# Nanobody replacements against a DUF5666 domain-containing protein

Target, a DUF5666 domain-containing protein from Pseudomonadota (possibly one domain of it): MKRLSLAVIAAGVLTLPAWGHHSHGNYTMTEYVNLEGTVTELHWINPHIWIYLEVTDESGESAIWALEAAGASGLARQGITQDMVQAGDKISVRCHHLRDRSNGCLLGFLTPEGGEEREWD

Starting nanobody (VHH): QVQLVESGGGLVQAGGSLRLSCAASGSISSISVMGWYRQAPGKERELVAAIKLRIGITYYADSVKGRFTISRDNAKNTVYLQMNSLKPEDTAVYYCAALDGRRGYEYWGQGTQVTVSS

Residues are numbered sequentially along each chain, not by an antibody scheme. On one side of the site, the target's M29–Y32 loop meets binder Y37, A50, L99, E106 and W108, with a hydrogen bond from binder S32. On the other, CDR2 residues K52, R54, I55, I57 and Y59 cover a patch that includes target Q78, H96, L106, L107 and the acidic terminal residues E119 and D121.

All structures and binding effects here are computed estimates that await experimental testing. Each candidate is built on and compared with the current lead, the best design up to that point.

## S32R/D100S

With S32R/D100S in place, the binder is predicted to fall far short of the starting design. In CDR1, S32 hydrogen-bonds to target Y32, which D100 in CDR3 only grazes. The replacements add bulk at 32 and make the binder more positive, but the candidate has no reliable modelled complex to show which change matters.

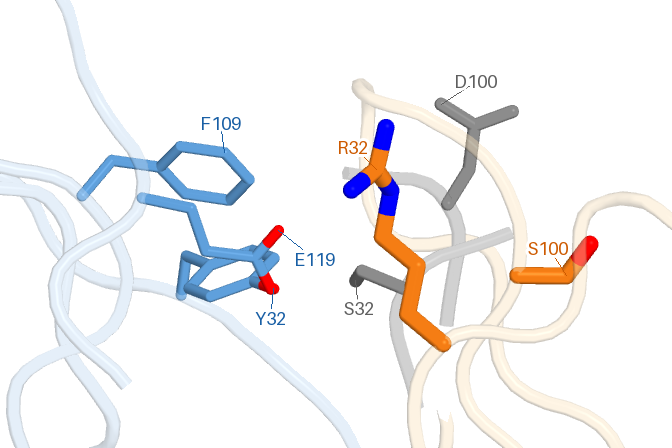
S32R/D100S, with old side chains in gray, new ones in orange, and target Y32, F109 and E119 in blue. Each close-up shows one of several predicted models, with close polar atoms joined by dashes; the text follows the consensus of the predictions, so the two can differ.

## G101S/E106N

Predicted binding improves for G101S/E106N, which becomes the current lead. In CDR3, S101 keeps glycine's backbone hydrogen bond to target R94 and adds packing against target Y32 and F109. N106 stays against target T30 without glutamate's hydrogen bond, and binder D62 loses its bond to target S23. The added packing may outweigh these losses, though neither replacement is tested alone.

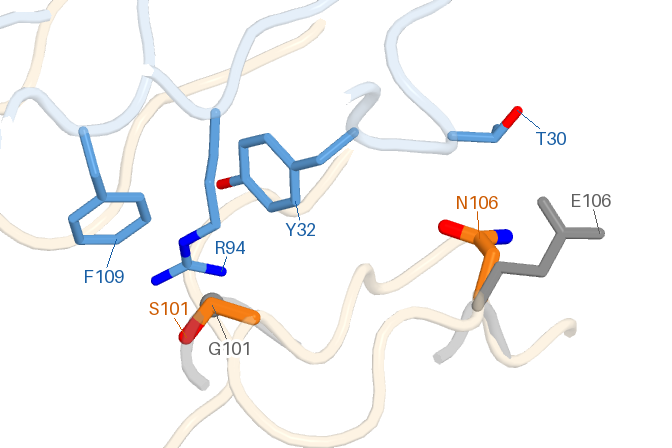
G101S/E106N beside target T30, Y32, R94 and F109.

## I55L

With I55L, the binder is expected to hold the target more avidly, and the replacement is carried forward. Leucine keeps this CDR2 position against target Q78 and D121 but no longer touches E119. Binder K52 picks up contact with target H96, also seen in the starting design, and binder N106 gains a hydrogen bond to the target's T30 backbone.

Meanwhile, binder R54 loses its salt bridge and backbone hydrogen bond to target E119, and binder S101 leaves target Y32. Leucine's different branching may let the loop settle better, but this mixed exchange does not clearly explain the gain.

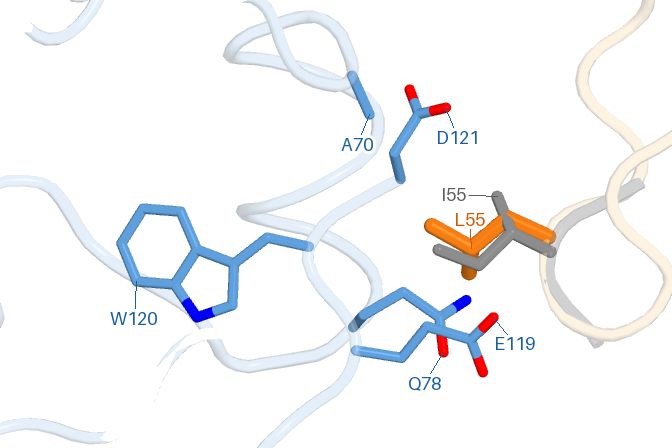
I55L among target A70, Q78, E119, W120 and D121.

## K52T/L99V

Our model suggests that K52T/L99V severely hinders recognition of the target. In the current lead, K52 forms a salt bridge with target D121, hydrogen-bonds to the target's L107 backbone and rests against its H96. Binder L99 lies along target T30, E31 and Y32. The shorter, beta-branched replacements may not reach these partners, although no dependable complex emerges to confirm it.

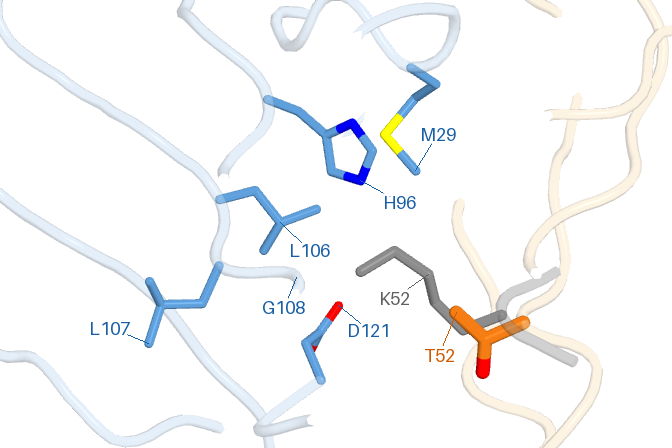
K52T laid onto the earlier design's pose, with target H96, L107 and D121.

## K52Y

Under K52Y, computed affinity drops sharply, and the binder cannot be placed on the target with confidence. This replacement isolates position 52. Tyrosine can pack and donate a hydrogen bond, but it lacks the flexible, positively charged tip that appears to suit target D121 and the L107 backbone.

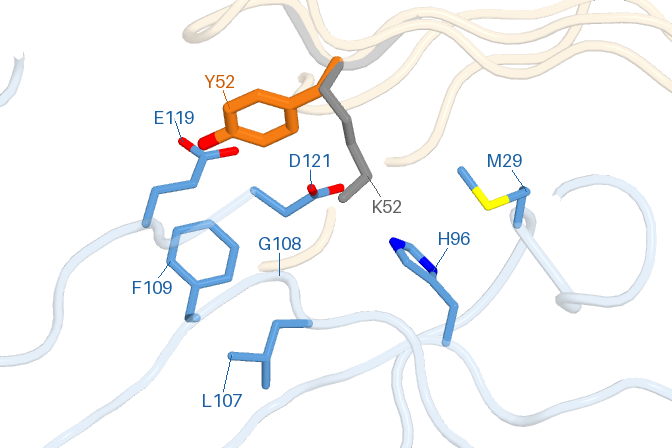
K52Y superimposed on the earlier design's pose, near target H96, L107, E119 and D121.

## K52H

With K52H in place, the binder is predicted to trail the current lead by a wide margin, and its docking is uncertain. Histidine is shorter than lysine and mostly uncharged at neutral pH, so it probably cannot reproduce the salt bridge to target D121.

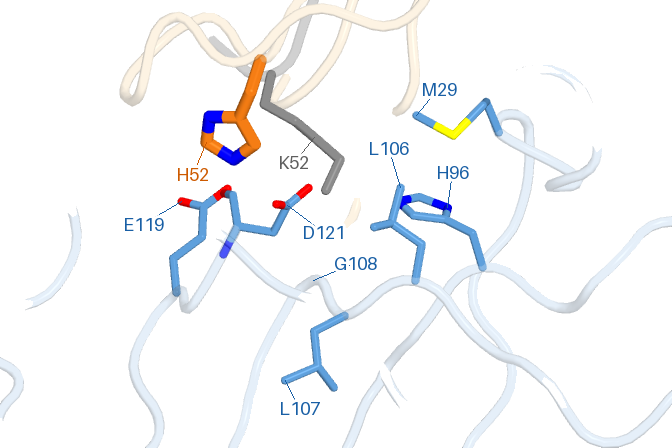
K52H laid onto the earlier design's pose, near target M29, H96, L107 and D121.

## L99I/S101V

Modelled binding is heavily impaired for L99I/S101V. In the current lead, L99 lines the target's T30–Y32 stretch, while S101 touches target F109 and bonds through its backbone to target R94. Both replacements branch close to the backbone, which could distort CDR3, but there is no trustworthy structure to check this against.

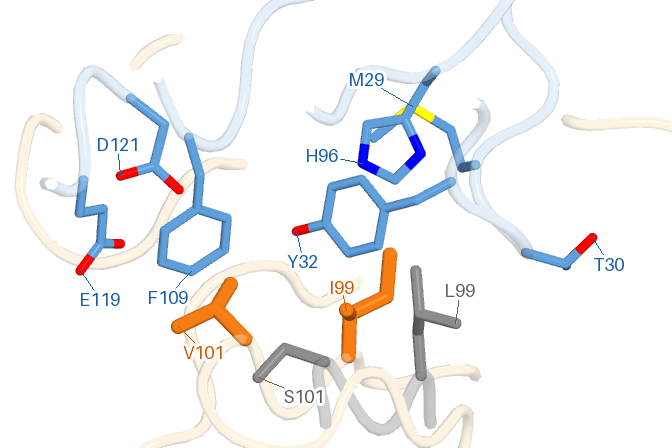
L99I/S101V with target T30, Y32, H96 and F109.

## R54V/L55D

With R54V/L55D, the binder is expected to bind far less avidly, and no convincing binding arrangement is found. Before the change, R54 hydrogen-bonds to target Q78 and leans on target E119, while L55 contacts target Q78 and D121. Removing a positive charge and adding a negative one beside this acidic terminus plausibly causes repulsion, though the two effects are not separated.

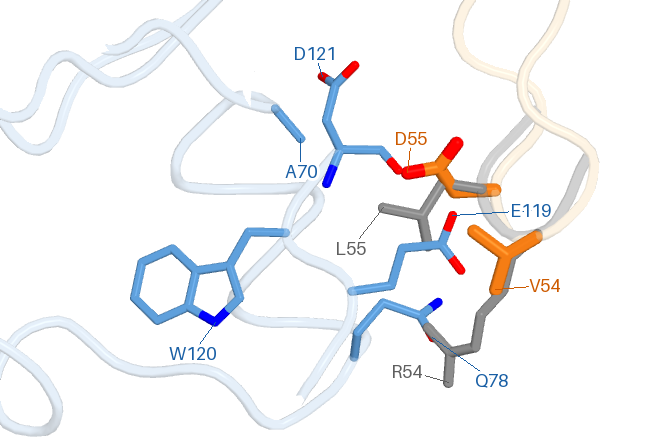
R54V/L55D laid onto the earlier design's pose, with target Q78, E119 and D121.

## L99Q/S101W

Our model suggests that L99Q/S101W greatly weakens recognition. Glutamine puts a polar amide where leucine meets target T30, E31 and Y32, and tryptophan needs much more room than serine beside target F109. Either could be disruptive, and the candidate's placement is too uncertain to tell.

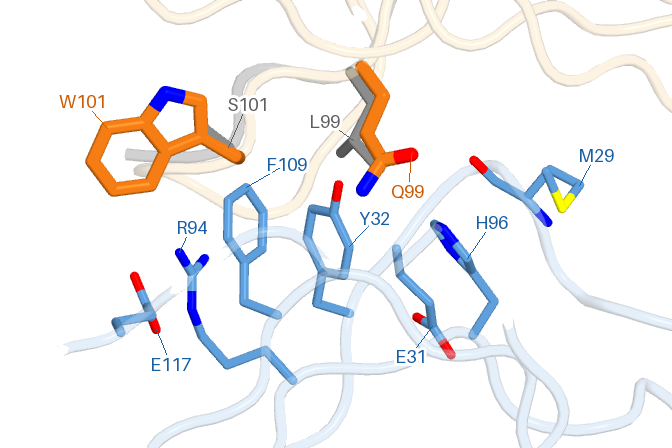
L99Q/S101W overlaid on the earlier design's pose, with target E31, Y32, R94 and F109.

## A97M/D100E

Under A97M/D100E, predicted affinity rises, and both replacements join G101S, E106N and I55L in the current lead. Neither A97 nor D100 has a consistent target contact beforehand. M97 now reaches target T30, E100 just brushes target Y32, and binder framework residue L47 gains contact with target M29. A long, flexible methionine may fill space beside this loop, although its contribution is not isolated from that of E100.

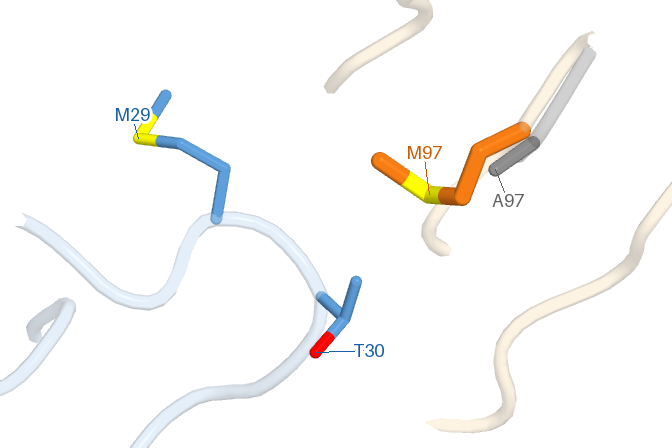
A97M next to target M29 and T30.

## V33Q/Y59N

With V33Q/Y59N in place, the binder is computed to perform far below the current lead. V33 only skims target M29, Y32 and H96, whereas Y59 sits against target H24, H48, L106 and D121 and hydrogen-bonds to D121. Asparagine is probably too small to span that surface. Without a reliable complex, however, a cost from Q33 cannot be excluded.

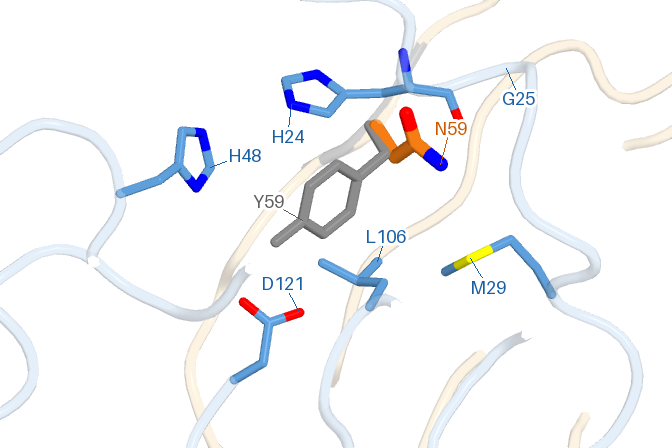
Y59N laid onto the earlier design's pose, with target H24, H48, L106 and D121.

## S32R/L55K

Predicted binding is much poorer for S32R/L55K. R32 trades serine's hydrogen bond to target Y32 for a salt bridge with target E119. Where leucine rests on target Q78 and D121, K55 contacts target A70 and D121 and hydrogen-bonds to Q78 and the D121 backbone. Binder Y59 also gains contact with target M29.

However, binder L47, K52 and I57 lose contact with target M29, H96 and D121, respectively. The new polar interactions may not repay that lost packing and the cost of stripping water from charged groups.

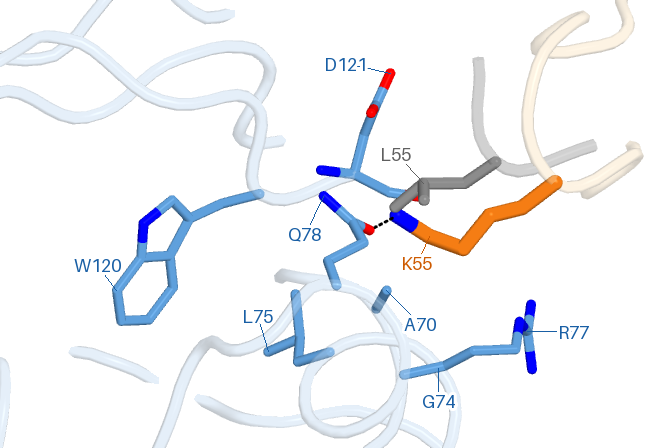
L55K among target A70, Q78, W120 and D121.

## S32K/Y59W

With S32K/Y59W, the binder is expected to grip the target much more weakly. K32 gives up the bond to target Y32, instead touching target F109 and pairing with E119. W59 lies against target Y27, M29 and L106, without tyrosine's contacts to H24, H48 and D121. Binder V33 gains packing on target M29, while binder L47 and K52 lose target G25 and H96, respectively. Losing the hydroxyl-bearing side chains at 32 and 59 may cost more than the new contacts return.

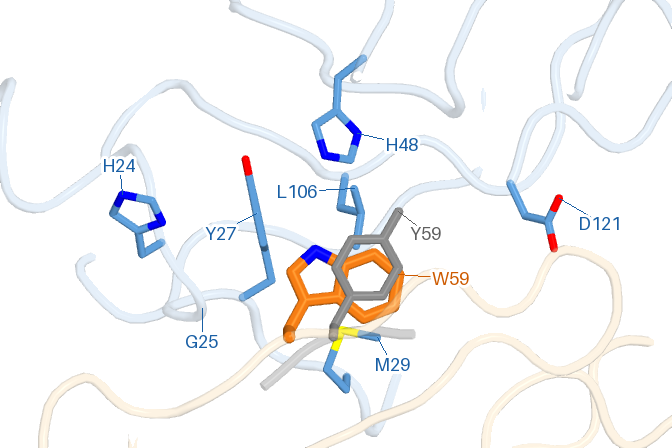
Y59W with target H24, Y27, M29, H48, L106 and D121.

## L99F/N106E

Our model suggests that L99F/N106E strongly hinders recognition, leaving no well-defined complex. Phenylalanine may be too bulky for leucine's place along target T30–Y32, and glutamate may forfeit asparagine's hydrogen bond to the target's T30 backbone. The starting design docks with E106, which casts some suspicion on F99 without isolating it.

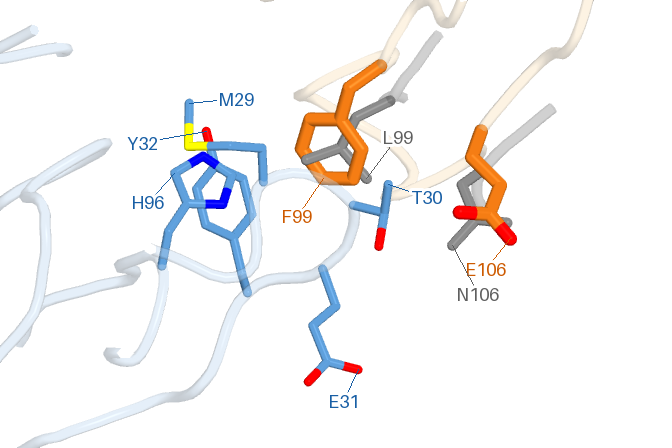
L99F/N106E beside target M29, T30, E31 and Y32.

## K52Y in the A97M/D100E background

Under K52Y, now applied to the lead carrying M97 and E100, computed affinity again falls steeply. This time the contacts can be read: Y52 touches target M29, H96, E119 and D121 and hydrogen-bonds to H96. Lysine's salt bridge to target D121 and bond to the L107 backbone are gone, and binder I57 also loses target D121. Broader aromatic contact seems a poor substitute for those specific interactions.

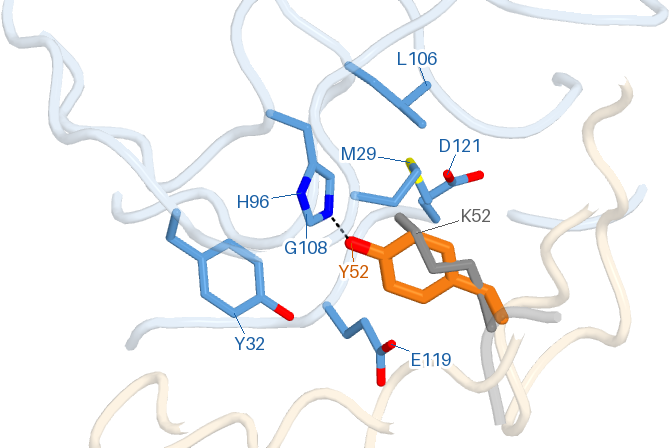
K52Y among target M29, H96, E119 and D121.

## S32I/S101D

With S32I/S101D in place, the binder is predicted to lag far behind the current lead. I32 packs against target Y32 and F109 but cannot make serine's hydrogen bond. D101 keeps the backbone bond to target R94 and the contact with F109, and adds a salt bridge to R94. Binder L47 and K52 lose contact with target G25 and H96, respectively. These losses, or partial burial of the new charge, may outweigh the salt bridge.

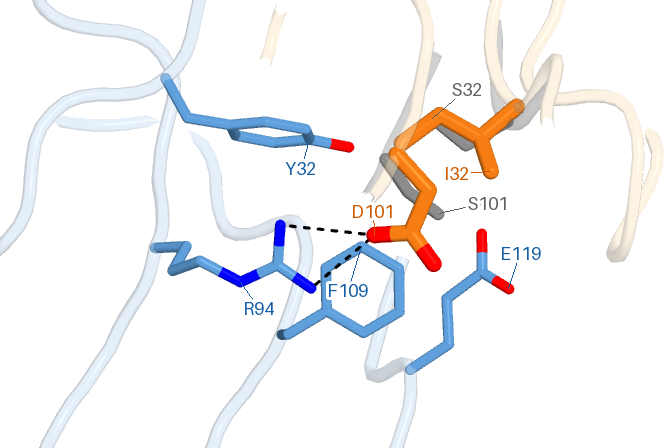
S32I/S101D with target Y32, R94, F109 and E119.

## I55L/A97M/D100E/G101S/E106N

The best design overall carries these five replacements. It is predicted to bind far better than the starting nanobody, and its interface is modelled with confidence.

Its sequence: QVQLVESGGGLVQAGGSLRLSCAASGSISSISVMGWYRQAPGKERELVAAIKLRLGITYYADSVKGRFTISRDNAKNTVYLQMNSLKPEDTAVYYCMALESRRGYNYWGQGTQVTVSS

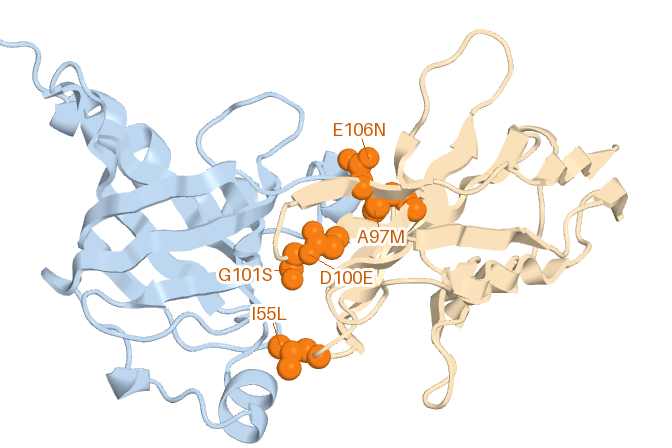
The whole final complex, with the target in pale blue, the binder in pale orange, and side chains that differ from the start as orange spheres.

## What this target wants from a binder

The predictions favor a CDR2 organized around target D121. Lysine at binder position 52 has the clearest support: it links target D121, H96 and the L107 backbone, and tyrosine or histidine alone is very costly. Position 55 prefers leucine to isoleucine against target Q78 and D121. Y59 supplies both an aromatic surface and a hydrogen bond, and R54 a positive side chain beside target E119, although both are tested only in pairs.

Along the target's M29–Y32 loop, the predictions favor nonpolar packing from binder M97 and L99, supported by Y37, L47, A50 and W108, with neutral hydrogen-bonding side chains at S32 and N106. A small serine at binder 101 suits the space by target R94 and F109. The replacement evidence here also comes from pairs.

The predictions argue against replacing K52, and against combinations that reshape L99 or Y59, enlarge S32 or S101, or put a charge at 55. A new salt bridge to target E119 or R94 is not enough to improve modelled binding when existing hydrogen bonds and packing are lost with it.